Designing an antibody Fv against a plant chitinase

The target is a chitinase from Mesangiospermae, or possibly one domain of it: MTGQWTPNGNDLVASDATVSFKTAFWFWMTPQSPKPSCHAVITGQWTPSADDQAAGRVPGYGEITNIINGGVECGHGADDKVADRIGFYKRYCDMLGVSYGDNLDCYNQRPYPPS

The starting heavy chain (HC) and light chain (LC), each numbered sequentially, are: VH: DVQLQESGPSLVKPSQTLSLTCSVTGDSITSGDWSWIRKFPGNRLEYMGYVSSSGKTYYNPSLKSRISITRDTSKNQYYLDLNSVTTEDTATYYCANTPNFYWGQGTLVTVSA VL: DIVLTQSPATLSVTPGNSVSLSCRASQSVVELLHWYQQKSHESPRLLIKYADELDSGIPSRFRGRGRGTRFRLSINSVETEDFGMYFCQQRFDDLVTFGGGTKLEIK

The predicted pose of the binder on its target:
């Protein structure tokens, strides 16, 4: 968890664990147009726009990967980082006793443009 | 504490439909995904498919024209139907939860004229 | 389909010796690789989940390791109750697959 992910694309030096956690939680809960929040996607509260549909973005864990790091990981077919995310996701779903849902990869989803 | 029990006929004639029942206790079948798996003579295991918590099914492509997995949530049971069986369908059939940490005892089904 | 290739097909061992069983996946299954033991006339018994996590009640002489495409199951100091079939299973893909098995038998 050492700086692979920052909520706003800014290079934040996360020298304080509390600041780092609050920043990650804020990112998860906060939509940043045109991206929905990760929370809305995973809870089934997000409806893809026409642009999303044209991009192949659909509800499921794959869209969460696209929100977090799609520019690197999505839209170019099979990807090892995406597979790693899916592996962790399935393991934690098993621990919680919940279904994985559909659309777990973003292999064919177009990334969001850089901000 | 989840228990699964297979039931159904042990002998089926070729060209008939093999029908099995899995009775589940200790958990609701609406809270997870539920599988059928078979073991052939010679110890080869084949995953046949599952029914999800929402009732959606997935079938092994090698079986997809012949297989149906259904459920009855009021009885907490799910079912396997395998159509047009041949002697190559002779196997021990297991029901199991997803991620297959709990298995039934298995039931041997012989397909013979 | 993700093909799991187990080797060797048969492994003969004298009780007290240690063995290692191999499972190779045709593409990455990350850590979603499980190991089962099946003795004659019994249901499969889960030994190792997620490549390296020992299931509850399984003796510590069993150990799993691996990630991606190459996995091993080790049994340190084989006991007589360990003889039987061993299967790996991947659950990464929607189509769950098993290896062909390794028969562990007394030498």
């Amino acid at each position: 968890m050492t700086g692979q992910w920052t909520p706003n694309g800014n290079d934040l030096v996360a020298s304080d664990a509390t600041v780092s956690f609050k920043t990650a939680f804020w990112f998860w809960m906060t939509p940043q147009s045109p991206k929905p929040s990760c929370h809305a996607v995973i809870t089934g509260q997000w409806t893809p726009s026409a642009d999303d549909q044209a991009a192949g973005r659909v509800p499921g864990y794959g869209e969460i990967t696209n929100i977090i790091n799609g520019g690197v990981e999505c839209g170019h077919g099979a990807d090892d980082k995406v597979a790693d995310r899916i592996g962790f996701y399935k393991r934690y779903c098993d621990m919680l006793g919940v279904s994985y849902g559909d659309n777990l990869d973003c292999y064919n989803q177009r990334p969001y443009p850089p901000s | 504490d989840v228990q699964l029990q297979e039931s159904g006929p042990s002998l089926v004639k070729p060209s008939q439909t093999l029908s099995l029942t899995c009775s589940v206790t200790g958990d609701s079948i609406t809270s997870g995904d539920w599988s059928w798996i078979r073991k052939f003579p010679g110890n080869r295991l084949e995953y046949m498919g599952y029914v999800s918590s929402s009732g959606k099914t997935y079938y092994n492509p090698s079986l997809k024209s012949r297989i149906s997995i259904t459920r009855d949530t009021s009885k907490n049971q799910y079912y396997l139907d395998l159509n047009s069986v041949t002697t190559e369908d002779t196997a021990t059939y297991y029901c199991a939860n997803t991620p297959n940490f709990y298995w039934g005892q298995g039931t041997l089904v012989t397909v013979s004229a | 389909d993700i093909v799991l290739t187990q080797s060797p097909a048969t492994l003969s061992v004298t009780p007290g010796n240690s063995v290692s069983l191999s499972c190779r996946a045709s593409q990455s299954v990350v850590e979603l690789l499980h190991w089962y033991q099946q003795k004659s006339h019994e249901s499969p018994r889960l030994l190792i989940k997620y490549a390296d996590e020992l299931d509850s009640g399984i003796p510590s002489r069993f150990r799993g390791r691996g990630r991606g495409t190459r996995f091993r199951l080790s049994i340190n100091s084989v006991e007589t109750e360990d003889f039987g079939m061993y299967f790996c299973q991947q659950r990464f893909d929607d189509l769950v697959t098993f290896g062909g098995g390794t028969k562990l038998e007394i030498k």

Every structure and every verdict on binding here is computed, not measured.

The first candidate carries LC S28W, and its predicted effect on binding is negative. LC S28, in CDR-L1, makes no lasting contact with the target, and with tryptophan there the complex cannot be placed reliably. The large indole ring may lack room in these surroundings. The starting design remains the template, the best design so far, on which each candidate is built.

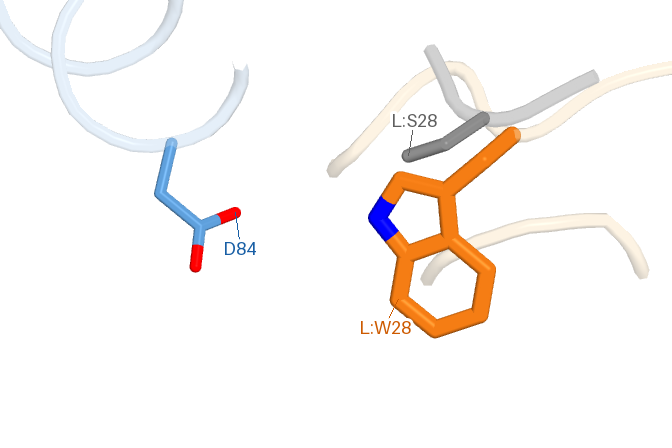
LC S28W near target D84, with the old side chain in gray, the new one in orange and target residues in blue. Throughout, dashed lines are the polar contacts of just the one model drawn; the text goes by what most predictions agree on, which may be fewer bonds.

With HC S31R/P99M, the predicted interface is likely worse than the template's. HC S31 in CDR-H1 grazes target G97, and HC P99 in CDR-H3 grazes target D94. Both replacements are longer, and losing proline also frees the loop backbone. The modelled binding position becomes uncertain, so the cause cannot be traced to either mutation.

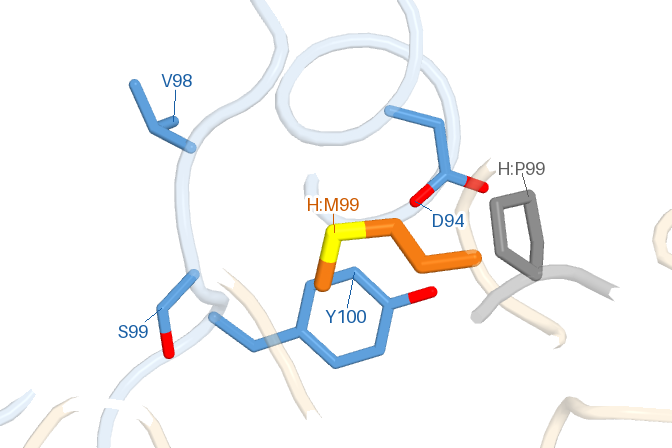
HC P99M with target D94, V98, S99 and Y100.

Applied to the template, LC Y50F/R91S/F92L is predicted to be binding-neutral. Without its hydroxyl, LC F50 in CDR-L2 loses the hydrogen bond to target D94 but packs against target K90, R91 and D94. In CDR-L3, LC L92 keeps target A83 and gives up I86, while LC positions 91 and 92 retain their backbone hydrogen bonds to target K90. New contacts, including a salt bridge from LC K49 to target D94, may offset the losses. The template is unchanged.

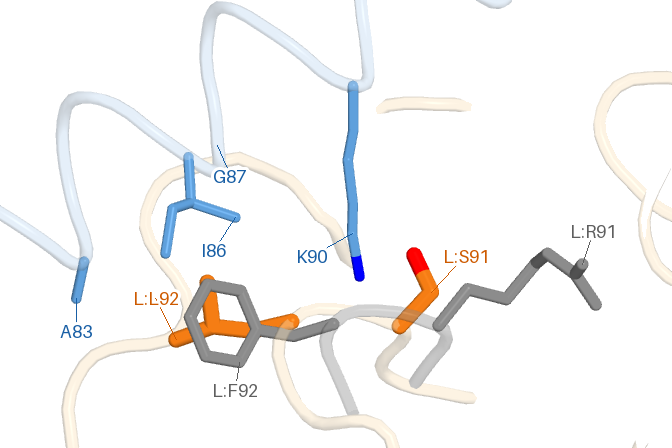
LC F92L and R91S with target A83, I86, G87 and K90.

For LC L32M, the computed effect on binding is null. Leucine and methionine both rest against target G87 and K90 from CDR-L1. Glycine leaves a patch of helix exposed, which either hydrophobic side chain apparently covers equally well. Leucine stays.

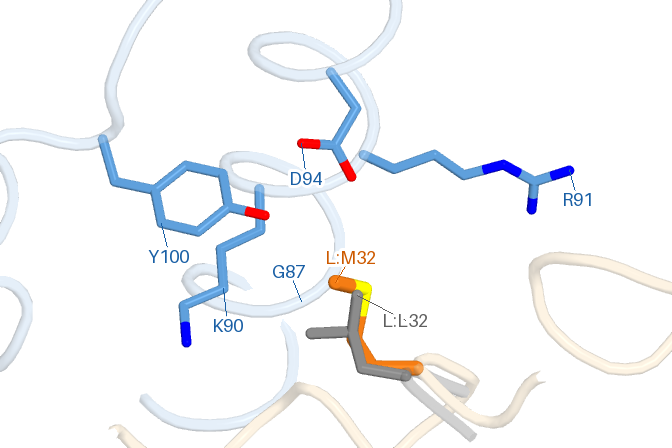
LC L32M with target G87, K90, R91, D94 and Y100.

There is reason to expect that HC D33T/S53N with LC E31R makes binding much weaker. The two original HC residues only brush target S99, whereas LC E31 forms a salt bridge with target R91. Arginine would put like charges face to face, a plausible cause, but the candidate has no dependable bound structure and the mutation is not tested alone.

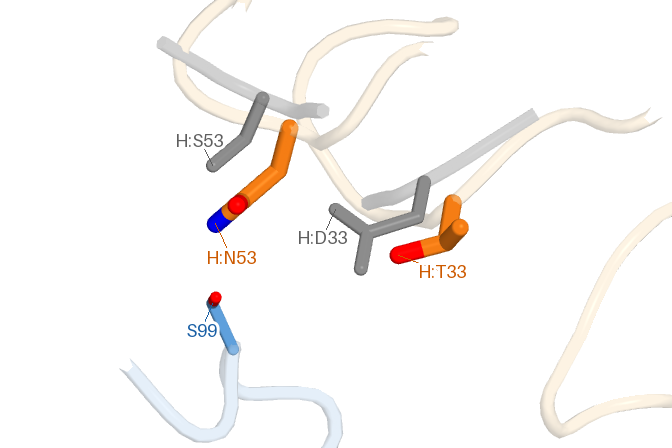
HC S53N and D33T near target S99, with the candidate laid onto the earlier design's pose.

The predicted effect of HC D33Y with LC R91T is positive. Where aspartate hardly reaches target S99, HC Y33 hydrogen-bonds to it and to the backbone of target Y100, and also packs against Y100. Tyrosine suits this loop by offering both a broad ring and a polar tip. LC T91, meanwhile, loses the backbone hydrogen bond to target K90. The contacts point to the tyrosine as the source of the gain, though the mutations arrive together. Both enter the template.

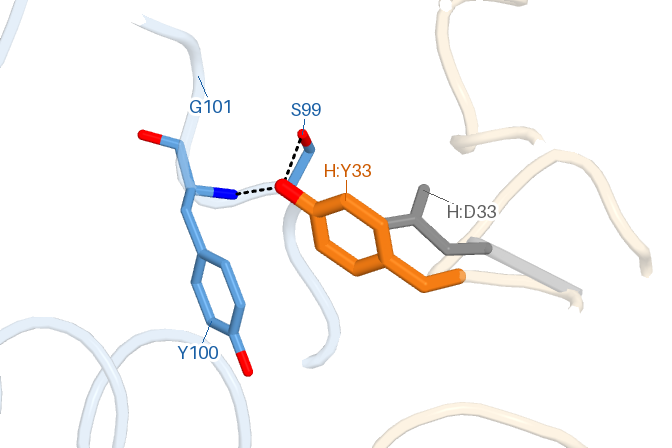
HC D33Y with target S99, Y100 and G101.

With HC S31T and LC L32F/D94N, the modelled interface is likely equal to the template's. LC F32 spreads across target G87, K90 and R91, but LC E31, Y50 and F92 each give up some packing, so the ring may simply redistribute contact. Neither HC T31 nor LC N94 engages the target steadily. None is kept.

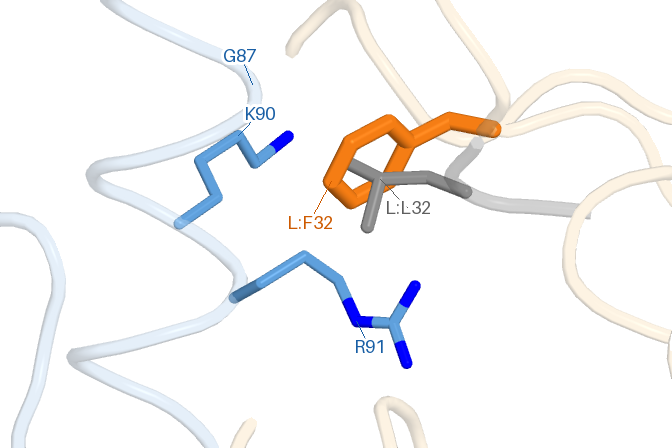
LC L32F with target G87, K90 and R91.

Applied to the template, HC Y33D with LC T91R/D94E is predicted to disfavor binding. LC R91 recovers the backbone hydrogen bond to target K90, and LC position 94 stays clear of the target. HC D33, however, surrenders the tyrosine's hydrogen bonds and packing at target S99 and Y100, which probably outweighs the recovered bond.

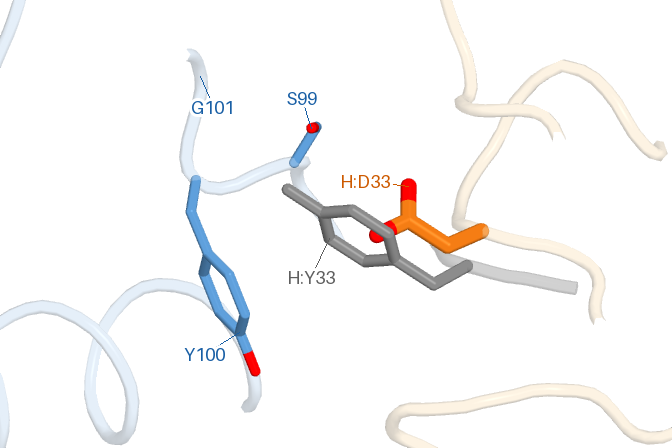
HC Y33D with target S99, Y100 and G101.

For HC G32H/P99N with LC D94F, the computed effect is strongly unfavorable. Of the original residues, only HC P99 has a steady contact, against target D94. Replacing a glycine and a proline could reshape two HC loops, but no trustworthy complex emerges to test that explanation.

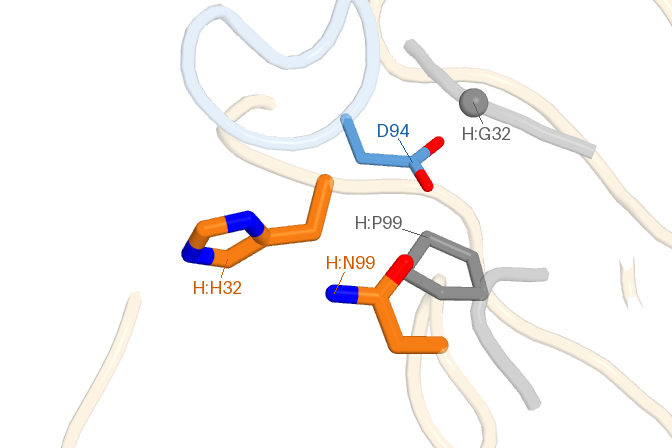
HC P99N and G32H near target D94.

There is reason to expect that LC V30A makes binding stronger. Valine in this CDR-L1 position presses against target G87, whereas alanine only skims target A83, D84 and G87. LC E31 now packs against target G87, and LC T91 gains the backbone hydrogen bond to target K90, although LC F92 leaves G87. The smaller side chain seems to let its neighbors settle against the helix. LC A30 joins the template.

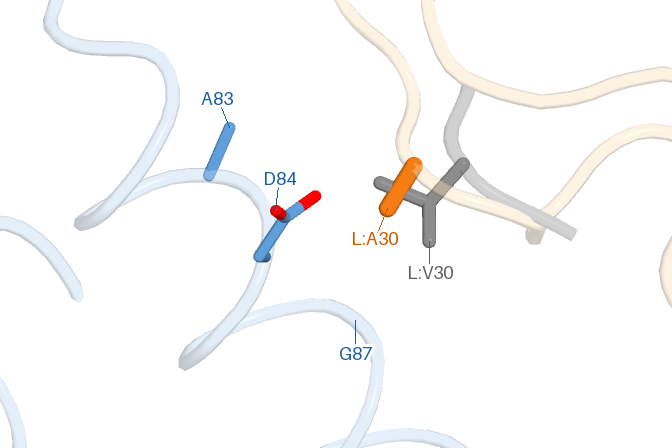
LC V30A with target A83, D84 and G87.

The predicted effect of HC Y33D with LC A30V is negative. HC D33 loses hold of target Y100. LC V30 packs against target A83, D84 and G87, yet LC E31 loses its packing on G87 and LC T91 its bond to target K90. More contact at one residue can evidently come with less around it.

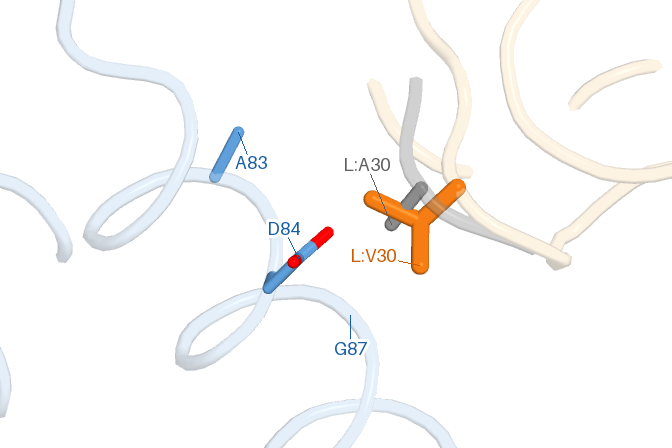
LC A30V with target A83, D84 and G87.

With LC L32Y, the predicted interface is likely far worse than the template's. Tyrosine keeps leucine's packing on target G87 and K90, extends it to R91 and adds hydrogen bonds to the target backbone at G87 and R91. However, LC E31 loses its packing, and HC Y33 loses its hydrogen bond to target Y100. Since phenylalanine was tolerated in an earlier combination, accommodating the hydroxyl may be what shifts the Fv.

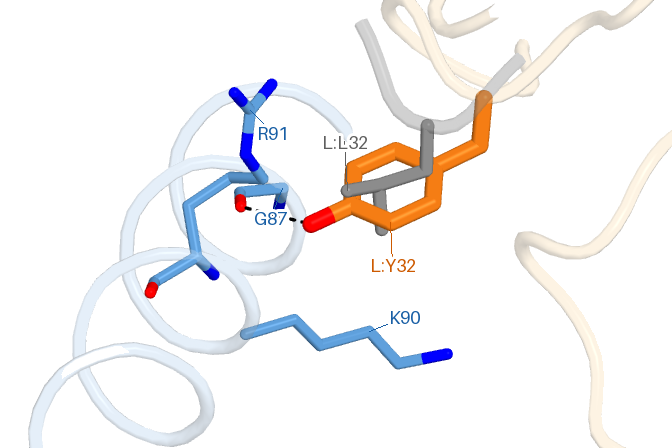
LC L32Y with target G87, K90 and R91.

Applied to the template, HC Y33F with LC E31Y/L32S is predicted to disfavor binding strongly. The mutations remove the hydroxyl of HC Y33, the charge that pairs LC E31 with target R91, and the leucine covering target G87 and K90. Any of these losses could matter, and the modelled complex is too uncertain to separate them.

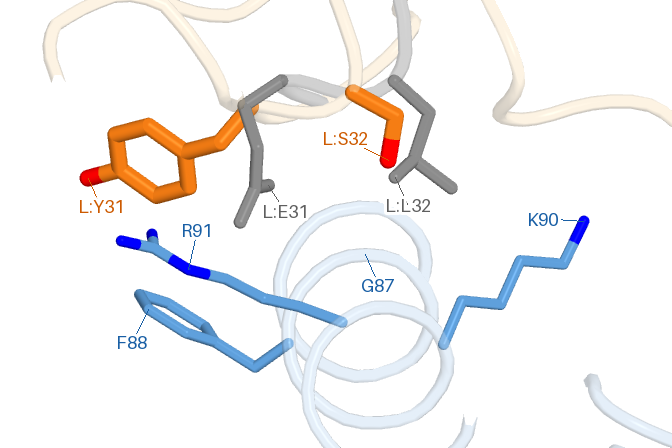
LC E31Y and L32S with target G87, F88, K90 and R91.

For LC S28W/F92L/D93S, the computed effect is favorable. Serine at LC 28 merely brushes target D80 and A83, while tryptophan lies across D80, A83 and D84 and hydrogen-bonds to D84, as its ring NH allows. LC L92 preserves the phenylalanine's contacts with target A83, I86 and K90, and LC position 93 still only grazes K90. The tryptophan makes the clearest new contacts, though its share is not isolated. It fared poorly in the starting design, so its value seems to depend on context, perhaps on the room left by LC A30 or L92. All three mutations enter the template.

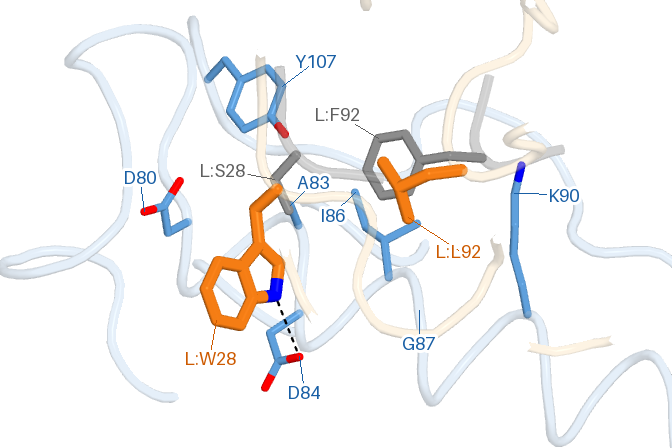
LC F92L and S28W with target D80, A83, D84, I86, G87 and K90.

There is reason to expect that HC Y33D with LC L32M/L92F makes binding much weaker. LC M32 adds packing on target R91, and LC F92 on target G87, but HC D33 abandons target S99 and Y100, and LC T91 loses its bond to target K90. Methionine was neutral earlier, whereas every candidate restoring HC D33 has fallen behind, making the missing tyrosine a likely contributor.

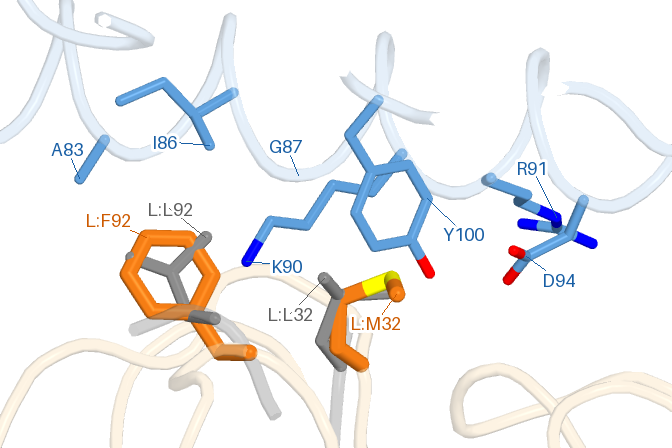
LC L92F and L32M with target A83, I86, G87, K90 and R91.

The predicted effect of HC Y33L with LC W28S is negative. HC L33 cannot hydrogen-bond through its side chain and only just reaches target Y100. LC S28 touches target D80 but leaves A83 and D84. A new contact between LC Q27 and target A78 apparently cannot make up for removing both aromatic rings.

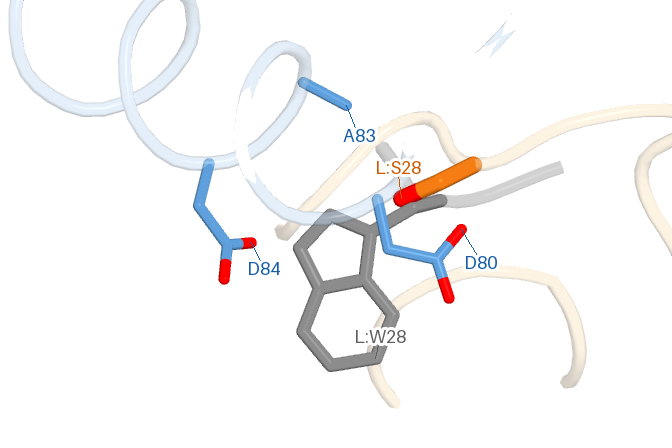
LC W28S with target D80, A83 and D84.

With HC P99I and LC L32K/L92M, the modelled interface is likely far worse than the template's. The original residues pack against target D94, G87 and K90, and A83 and I86, respectively. Lysine at LC 32 would bring positive charge close to target K90 and R91, but without a reliable bound structure, repulsion remains a conjecture.

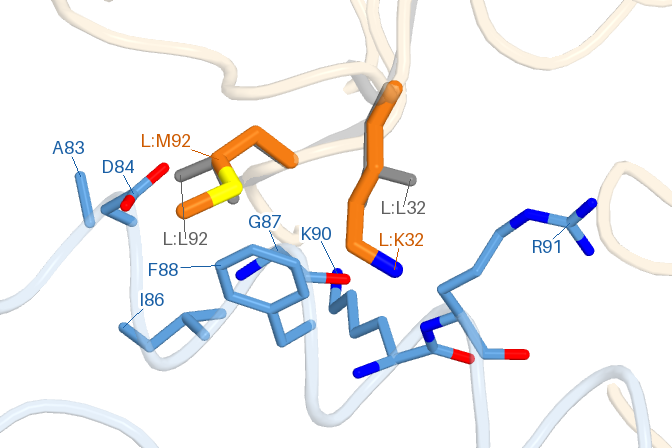
LC L92M and L32K with target A83, I86, G87, K90 and R91, with the candidate laid onto the earlier design's pose.

Applied to the template, LC A30V is predicted to disfavor binding strongly. Valine packs against target A83 and D84, which alanine only skims, and LC W28 loses its packing on D84. The two side chains appear to compete for the same stretch of helix. This may also explain why tryptophan did poorly in the starting design, which has valine here.

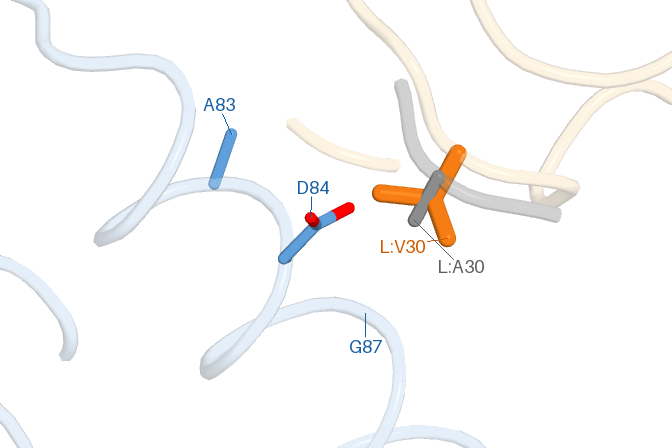
LC A30V with target A83, D84 and G87.

The best design overall carries HC D33Y and LC S28W/V30A/R91T/F92L/D93S. It is predicted to bind far better than the starting design, with a confidently modelled interface.

Its sequence is: VH: DVQLQESGPSLVKPSQTLSLTCSVTGDSITSGYWSWIRKFPGNRLEYMGYVSSSGKTYYNPSLKSRISITRDTSKNQYYLDLNSVTTEDTATYYCANTPNFYWGQGTLVTVSA VL: DIVLTQSPATLSVTPGNSVSLSCRASQWVAELLHWYQQKSHESPRLLIKYADELDSGIPSRFRGRGRGTRFRLSINSVETEDFGMYFCQQTLSDLVTFGGGTKLEIK

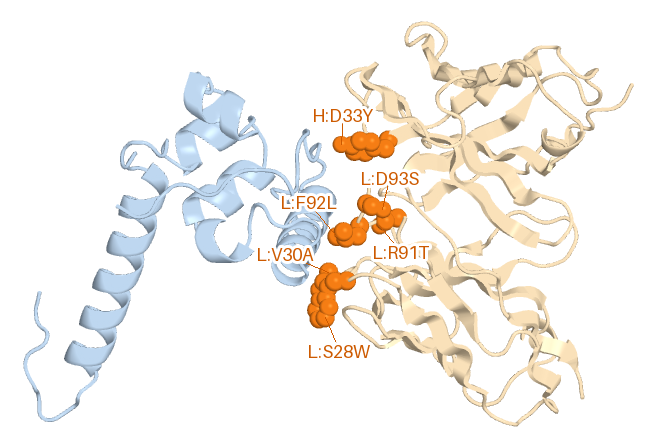
The final complex, with the target in pale blue, the Fv in pale orange and side chains that differ from the start as orange spheres.

On the target's helical surface, the predictions favor tryptophan at LC 28 over target D80, A83 and D84, together with a small alanine at LC 30. Leucine suits LC 32, over target G87 and K90, and LC 92, over target A83 and I86. The backbones of LC 91 and 92 hold target K90, while LC Y50 and HC P99 pack against target D94. On the target loop, the predictions favor tyrosine at HC 33, whose ring and hydroxyl engage target S99 and Y100.

Complementary charges complete the modelled interface: LC E53 pairs with target R91, framework residue LC R67 with target D84, and HC K56 with target D102, although none is tested by mutation. The predictions argue against valine at LC 30 and tyrosine at LC 32. Less certainly, because the mutations come in groups, they also argue against losing HC Y33, HC P99 or LC E31, or placing positive charge at LC 31 or 32. Above all, they favor side chains that fit the target without displacing their neighbors.